User: The target is an acyltransferase from the Bacteroidota/Chlorobiota group, and the sequence shown may be only one domain of it. The binder is a 73-residue minibinder. Both sequences are below.
Target: MDEGVFISQHCTVSGTVHIGRNTLIGGFVTIIDGNHVFSDSASPVKTQGGVQKPIDIGEDVWIGTNSVILQGVRIGDHAVVAANATVTKDVPDWAVVAGTPARVIRDRREEA
Starting binder: MRKFSKAELREIARRAEEEVKRRAERGEVIPMSEEEFEAEFDRAAPRMERMPVPEEEVYQFLASMLIGRQVPQ

Predicted structure:
Amino acid sequence: MDEGVFISQHCTVSGTVHIGRNTLIGGFVTIIDGNHVFSDSASPVKTQGGVQKPIDIGEDVWIGTNSVILQGVRIGDHAVVAANATVTKDVPDWAVVAGTPARVIRDRREEA
Amino acid sequence: MRKFSKAELREIARRAEEEVKRRAERGEVIPMSEEEFEAEFDRAAPRMERMPVPEEEVYQFLASMLIGRQVPQ
């Protein structure tokens, strides 16, 4: 765990999450590393190479208040997740995402 | 998007506190104690000062920090 990480109160973190240095996480954020598997009774899950996809949050990221980060999501370095967003897909480096479901609304480097 | 100084962050926090107080008067939230908020603010401010974000994101961040817990209705 790198220095400079701040996680506010009332967050729920389930499972394995990596959080890069200097990242700020607002209050009431839910980070869920849940397991949604469509079981195939014809073969065991372990033989299919059961996939544990931890949530990976990069460095210098801002996670807005009351946002939800779903399982397996990678949030790139320098990204901003706006408040009240639901992140269901990977977020590119430097992207600003917003909404439910979250979508890229700008690149941090483009803001004058 | 711009960076906010610690003084600017405190001013945004004052505005957020007014909203949180109104919610508390309506029974919707229980505010964080002043002592605990100051400790949290002091931990967060150095990092917040370095991150250019919209003012609304800062407002929401600080408002959430001021809420000790929400009251179910």
What does the binding site look like?

Expert: It is built mostly from loops. The target's F6, L24, F28 and W62 offer greasy and aromatic surface, Q9, N22 and T65 offer polar groups, and R106 and R108 put positive charge at one edge. The starting binder covers this with two helices and the loops and short strand around them. All the structures here, and the effect of every sequence change, are computed predictions rather than measurements.

User: Take A44G first. What does A44 do, and what happens without its side chain?

Expert: A44 sits on the binder's second helix, against the target's F6. The substitution is predicted to weaken binding severely, so the parent stays as it is. The model does not settle on a reliable pose for G44, so its contacts can't be read. Glycine has no side chain to offer F6 and also makes helices more flexible, and either could contribute.

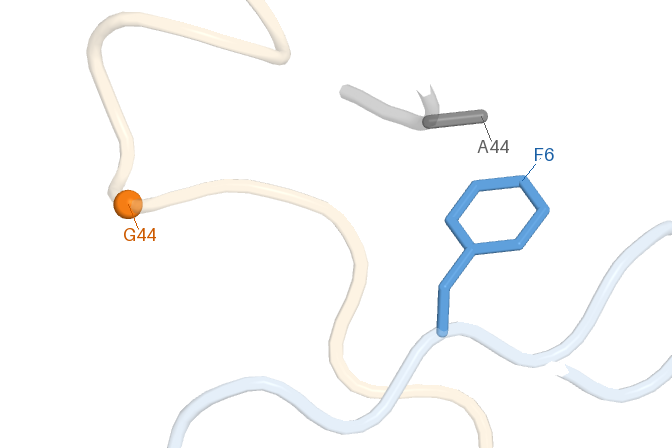
A44G laid onto the earlier design's pose, with the old side chain gray, the new one orange and the target's F6 blue. Here and below, any dashes link polar atoms that lie close in one sampled model; only those that persist from model to model count as bonds in the text.

User: What about Q60N, on the third helix?

Expert: Q60 bonds to the target's T65 through its own backbone, and its side chain rests on A83. The variant is computed to be neutral, and the parent is kept. N60 retains both contacts, which fits a swap between two amides that differ only in length.

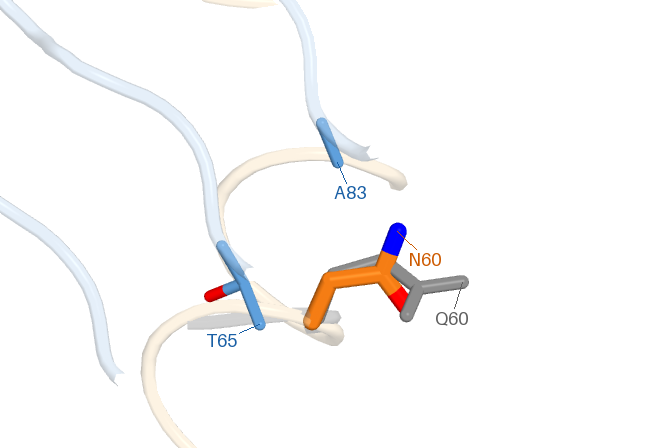
Q60N, with the target's T65 and A83.

User: V53F puts a large aromatic ring in the loop between the helices. How does that fare?

Expert: V53 lies against the target's W62. Despite the appeal of placing one ring near another, the substitution is computed to be unfavorable, and V53 remains. No dependable pose emerges for F53, so the cause is uncertain. Phenylalanine may simply be too big for the space valine fills.

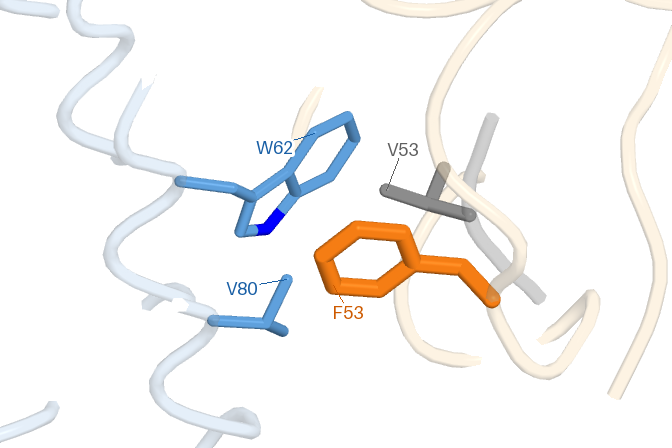
V53F, with the target's W62 and V80.

User: Now a double variant on the second helix, A44L with R47I. What do those two residues do beforehand?

Expert: A44 touches F6. R47 lies over the target's G4 and L24, and its side chain hydrogen-bonds to G4's backbone. Together the substitutions are predicted to strengthen binding, so both are carried forward. L44 now reaches L24 as well as F6, while I47 gives up the hydrogen bond but covers G4, N22 and L24. More greasy surface against L24 is a plausible reason, though the pair doesn't show which change matters.

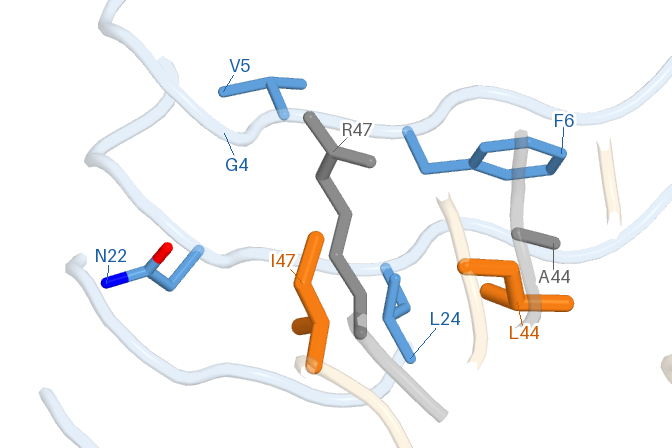
A44L and R47I, with the target's G4, V5, F6, N22 and L24.

User: From that new parent, E40Q, Q60S and Q70R are made together. What is at stake?

Expert: E40 touches F6, Q60 holds T65 through its backbone, and Q70, on the binder's short strand, scarcely meets F28. This variant is expected to help, and all three substitutions join the parent. Q40 stays on F6, S60 keeps the backbone bond, and R70 now lies against F28. R70's longer side chain may account for that added contact, but the gain can't be assigned to any one of the three.

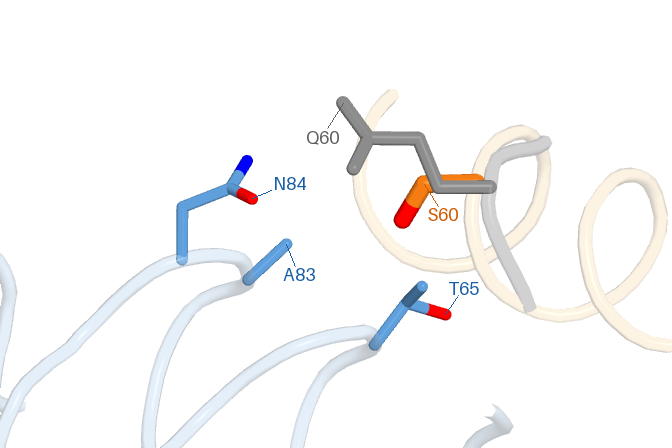
Q60S, with the target's T65, A83 and N84.

User: L44A, I47F and S64Q come next as a set. What do the old residues contribute?

Expert: L44 touches F6 and L24, and I47 covers G4, N22 and L24. S64, on the third helix, hydrogen-bonds through its side chain to T65 and to G27's backbone, and also touches F28. The combination is predicted to weaken binding, so none of it is kept. F47 actually gains V5 and F6, but Q64 loses the side-chain bonds to G27 and T65. That loss of polar contact is one possible reason, with three changes entangled.

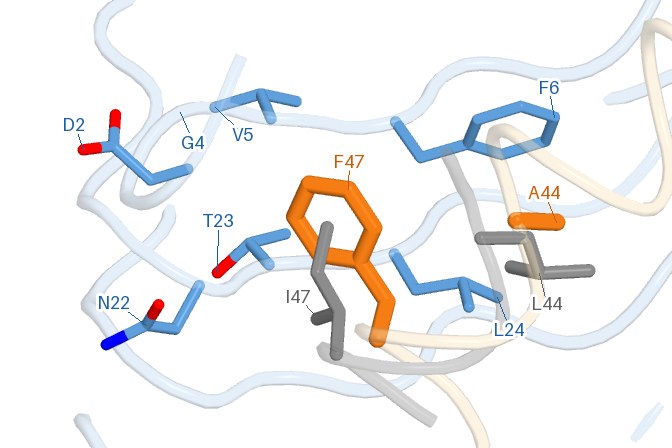
L44A and I47F, with the target's D2, G4, V5, F6, N22, T23 and L24.

User: M32E swaps a greasy loop residue for a charged one. What does M32 touch?

Expert: Only the target's Q9. The substitution is computed to be favorable, and E32 enters the parent. It hydrogen-bonds to Q9, where methionine could only pack. A polar side chain probably suits this polar neighbor better.

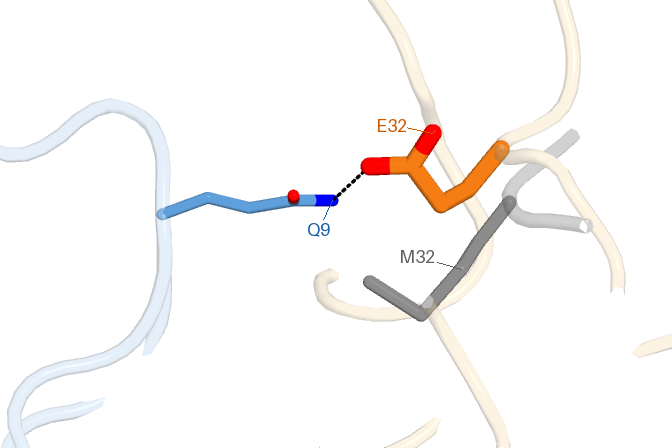
M32E, with the target's Q9.

User: And I67S with R69H, near the end of the binder?

Expert: I67 lies against F28, and its backbone bonds to Q9 and H10. R69 hardly meets H10. The pair is expected to hurt binding badly, and the parent is unchanged. S67 keeps no steady contact with the target, while H69 is as peripheral as R69 was. Serine is smaller and more polar than isoleucine, a poor substitute against F28, so I67S is the likelier culprit, though it isn't tested alone.

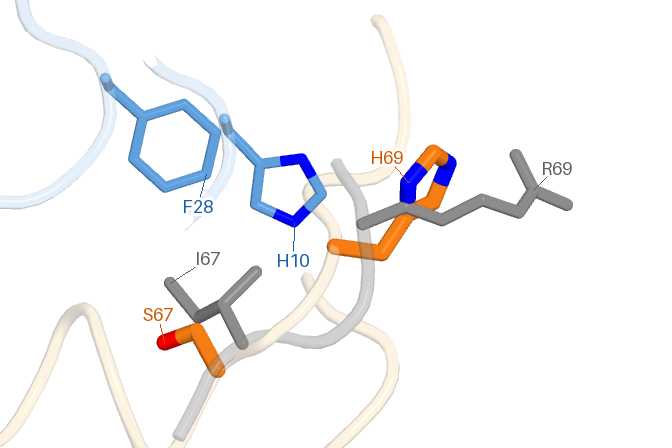
I67S and R69H, with the target's H10 and F28.

User: How about L44Y, V58K and R70Y together?

Expert: L44 covers F6 and L24, V58 only grazes W62, and R70 rests on F28. The variant is predicted to weaken binding drastically, so the parent keeps all three original residues. The new side chains have no trustworthy pose, and the contacts therefore can't say which substitution does the damage.

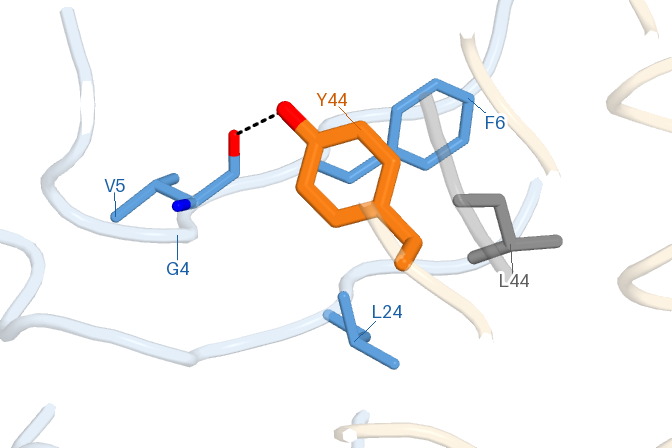
L44Y, with the target's G4, V5, F6 and L24.

User: M1K and G68I change both ends of the binder. What do M1 and G68 do?

Expert: M1 touches the target's R108, and G68 bonds to H10 through its backbone. Together the changes are computed to be highly unfavorable, and neither is adopted. K1 ends up by R106, positive beside positive, and P52's backbone bond to R108 disappears. I68 keeps its bond to H10. Charge repulsion at position 1 is a reasonable suspicion, but the bulk added at position 68 can't be cleared.

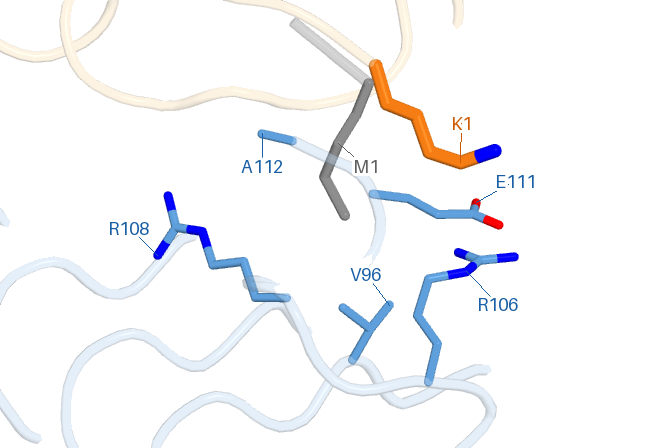
M1K, with the target's V96, R106, R108, E111 and A112.

User: L44A now appears by itself. What does it put at risk?

Expert: L44's contacts with F6 and L24. Yet the variant is expected to help, and A44 returns to the parent. It touches only F6, and M65 loses F6 too, so the contacts don't explain the gain. The result does suggest that L44A was not what spoiled the earlier set with I47F and S64Q, although the parent has changed slightly since then.

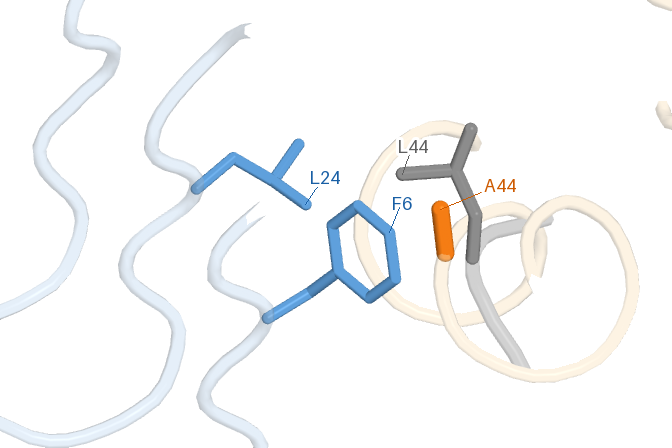
L44A, with the target's F6 and L24.

User: S64K places a long, charged side chain on the third helix. What does S64 hold there?

Expert: It touches G27, F28 and T65, and its side chain bonds to G27's backbone. The substitution is predicted to weaken binding severely, so S64 stays. K64 still meets F28 and T65 but loses G27, and nearby I67 lets go of H10 and F28. Lysine is probably too long and too charged for a place that a small serine fills.

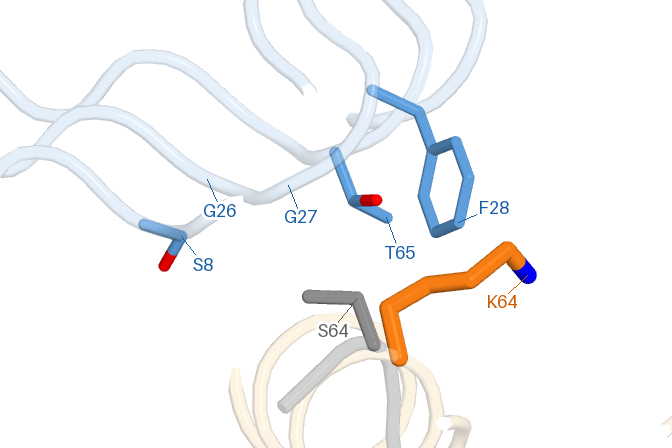
S64K, with the target's S8, G26, G27, F28 and T65.

User: What do M51 and E57 do before M51T and E57N?

Expert: M51 covers L24, V61 and W62. E57 touches W62, A82 and A83, and its side chain bonds to W62 and to A83's backbone. The pair is computed to be strongly unfavorable, and the parent stands. T51 merely grazes N22 and D60, while N57 keeps W62 and the bond to A83's backbone. The lost greasy cover at position 51 is the larger visible change, though the two effects aren't separated.

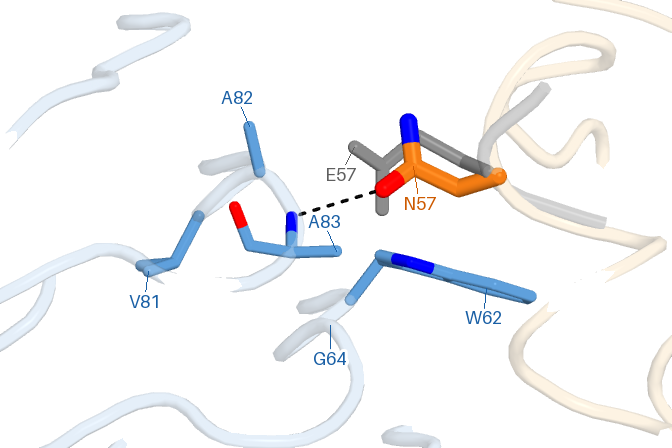
E57N, with the target's W62, G64, V81, A82 and A83.

User: R43Q removes a positive charge from the second helix. Does R43 use that charge?

Expert: Its only contact is with F6. The variant is predicted to leave binding about the same, and the parent keeps R43. Q43 still touches F6, so the charge appears to matter little here.

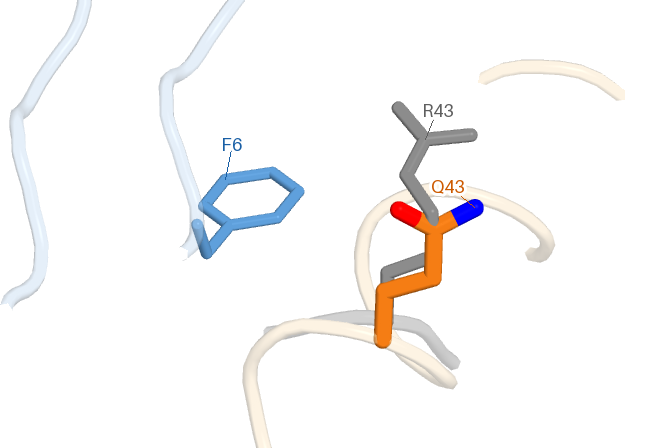
R43Q, with the target's F6.

User: What about R43M together with M48N and P54E?

Expert: R43 touches F6, M48 covers L24 and W62, and P54 barely reaches R106. This variant is expected to hurt binding greatly, and nothing from it is retained. No reliable pose is available, so there are no new contacts to judge. M48N, which puts a polar group where a greasy one met L24 and W62, is a fair suspect but an unproven one.

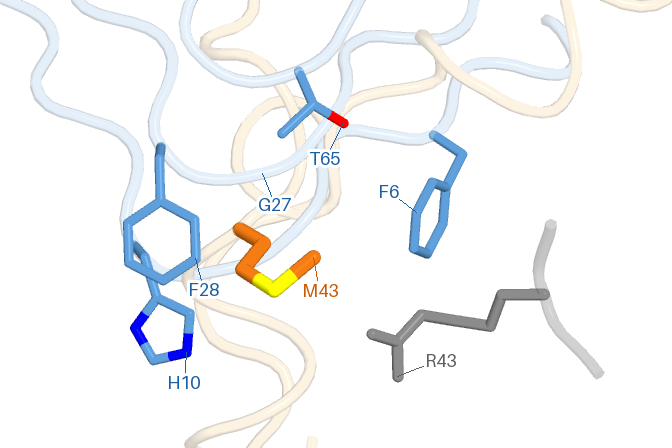
R43M laid onto the earlier design's pose, with the target's F6, H10, G27, F28 and T65.

User: E32N revisits the loop position near Q9. What is E32 doing in the current parent?

Expert: By now it only brushes Q9. The substitution is computed to make little difference, and E32 is kept. N32 does hydrogen-bond to Q9, as does Q40, but these extra bonds bring no predicted gain. Either polar side chain seems acceptable here.

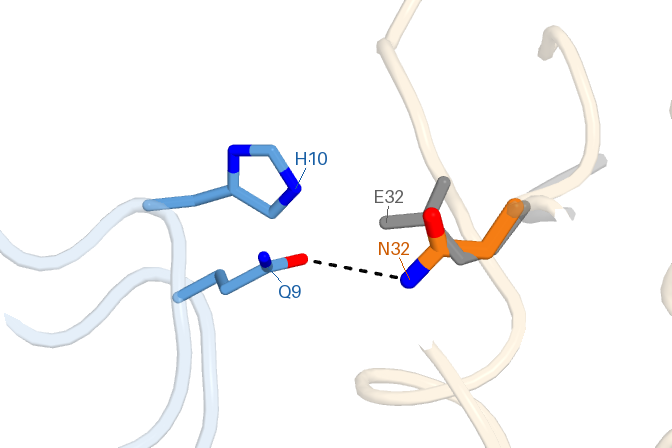
E32N, with the target's Q9 and H10.

User: E36Q, I47M and E57Q are combined. Where do the old residues sit?

Expert: E36 hydrogen-bonds to Q9. I47 covers G4, V5, N22 and L24. E57 touches W62, A82 and A83, with side-chain bonds to W62 and A83's backbone. The trio is predicted to strengthen binding, and all of it is carried forward. Q36 loses its contact, but M47 adds F6, and Q57 keeps W62, A82 and the bond to A83's backbone. Methionine's longer, flexible side chain may help it reach F6, though the benefit belongs to the set.

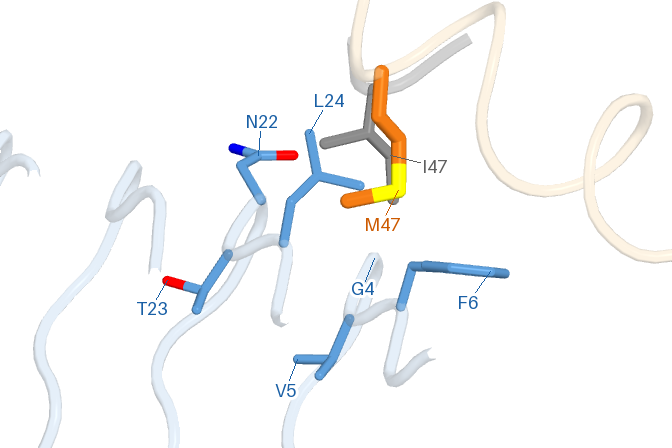
I47M, with the target's G4, V5, F6, N22, T23 and L24.

User: And M47S, P52Y and F61Y?

Expert: M47 covers G4, V5, F6, N22 and L24. P52 bonds to R108 through its backbone, and F61 fills the space among F6, L24, I25, G26 and W62. The variant is expected to be severely damaging, so the parent is unchanged. S47 retains only L24. Y52 keeps the backbone bond, and Y61 even gains S8 and a side-chain bond to I25's backbone. The greasy surface lost at position 47 is the clearest candidate, but the three changes aren't separated.

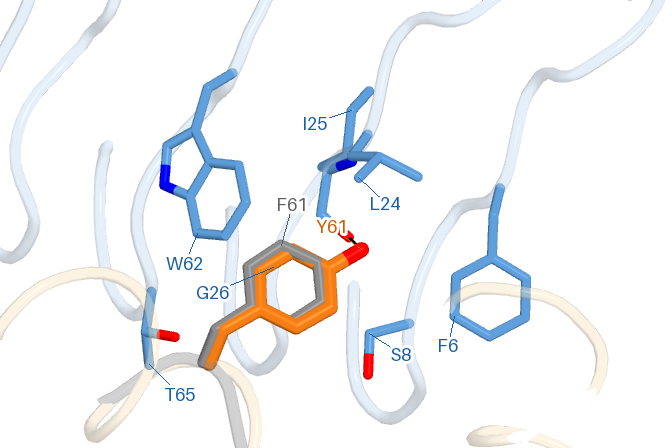
F61Y, with the target's F6, S8, L24, I25, G26, W62 and T65.

User: Which design comes out best overall?

Expert: The parent carrying E36Q, I47M and E57Q. Relative to the start, it also has M32E, E40Q, Q60S and Q70R, while position 44 is back to alanine. It is predicted to bind far better than the starting design, with a confidently modelled interface. Whether it really binds is unknown.
Best binder: MRKFSKAELREIARRAEEEVKRRAERGEVIPESEEQFEAQFDRAAPMMERMPVPEEQVYSFLASMLIGRRVPQ

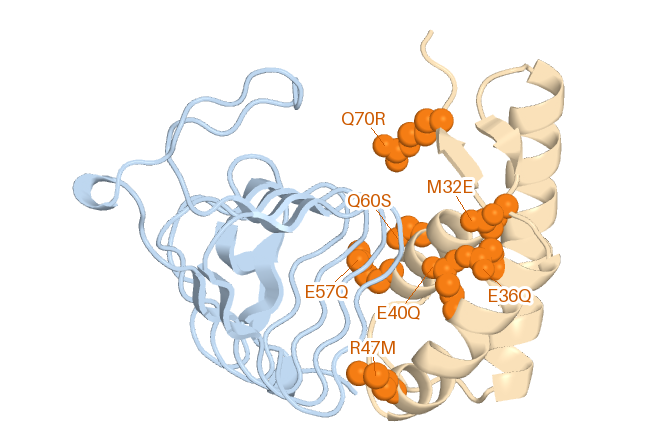
The whole complex, with the target pale blue, the binder pale orange and the side chains that differ from the start as orange spheres.

User: So what does this target want from a binder?

Expert: The predictions favor a greasy center with small or polar residues around it. At position 47, facing G4, V5, F6, N22 and L24, they favor a flexible greasy side chain. Isoleucine and methionine both appear in improved sets, while phenylalanine and serine appear in sets that lose. M48, M51 and F61 cover L24 and W62, and every set that alters one of them does badly, so keeping them is the cautious choice. V53 is better left alone, since phenylalanine there is unfavorable by itself.

Position 44 favors alanine. Glycine is much worse, and leucine, though part of an improved pair, loses to alanine when compared directly. Position 64 favors a small serine that can bond to G27's backbone. Lysine alone is very damaging, and glutamine sits in a losing set.

Near Q9, position 32 favors a polar side chain, glutamate or asparagine. Position 57 works with glutamate or glutamine, both bonding to A83's backbone. Position 60 tolerates change, as its bond to T65 comes from the backbone, and position 43 accepts arginine or glutamine against F6.

I67 is worth keeping for F28, Q9 and H10. Positive charge near R106 and R108 is best avoided, though that warning, like the one about I67, rests on a paired change.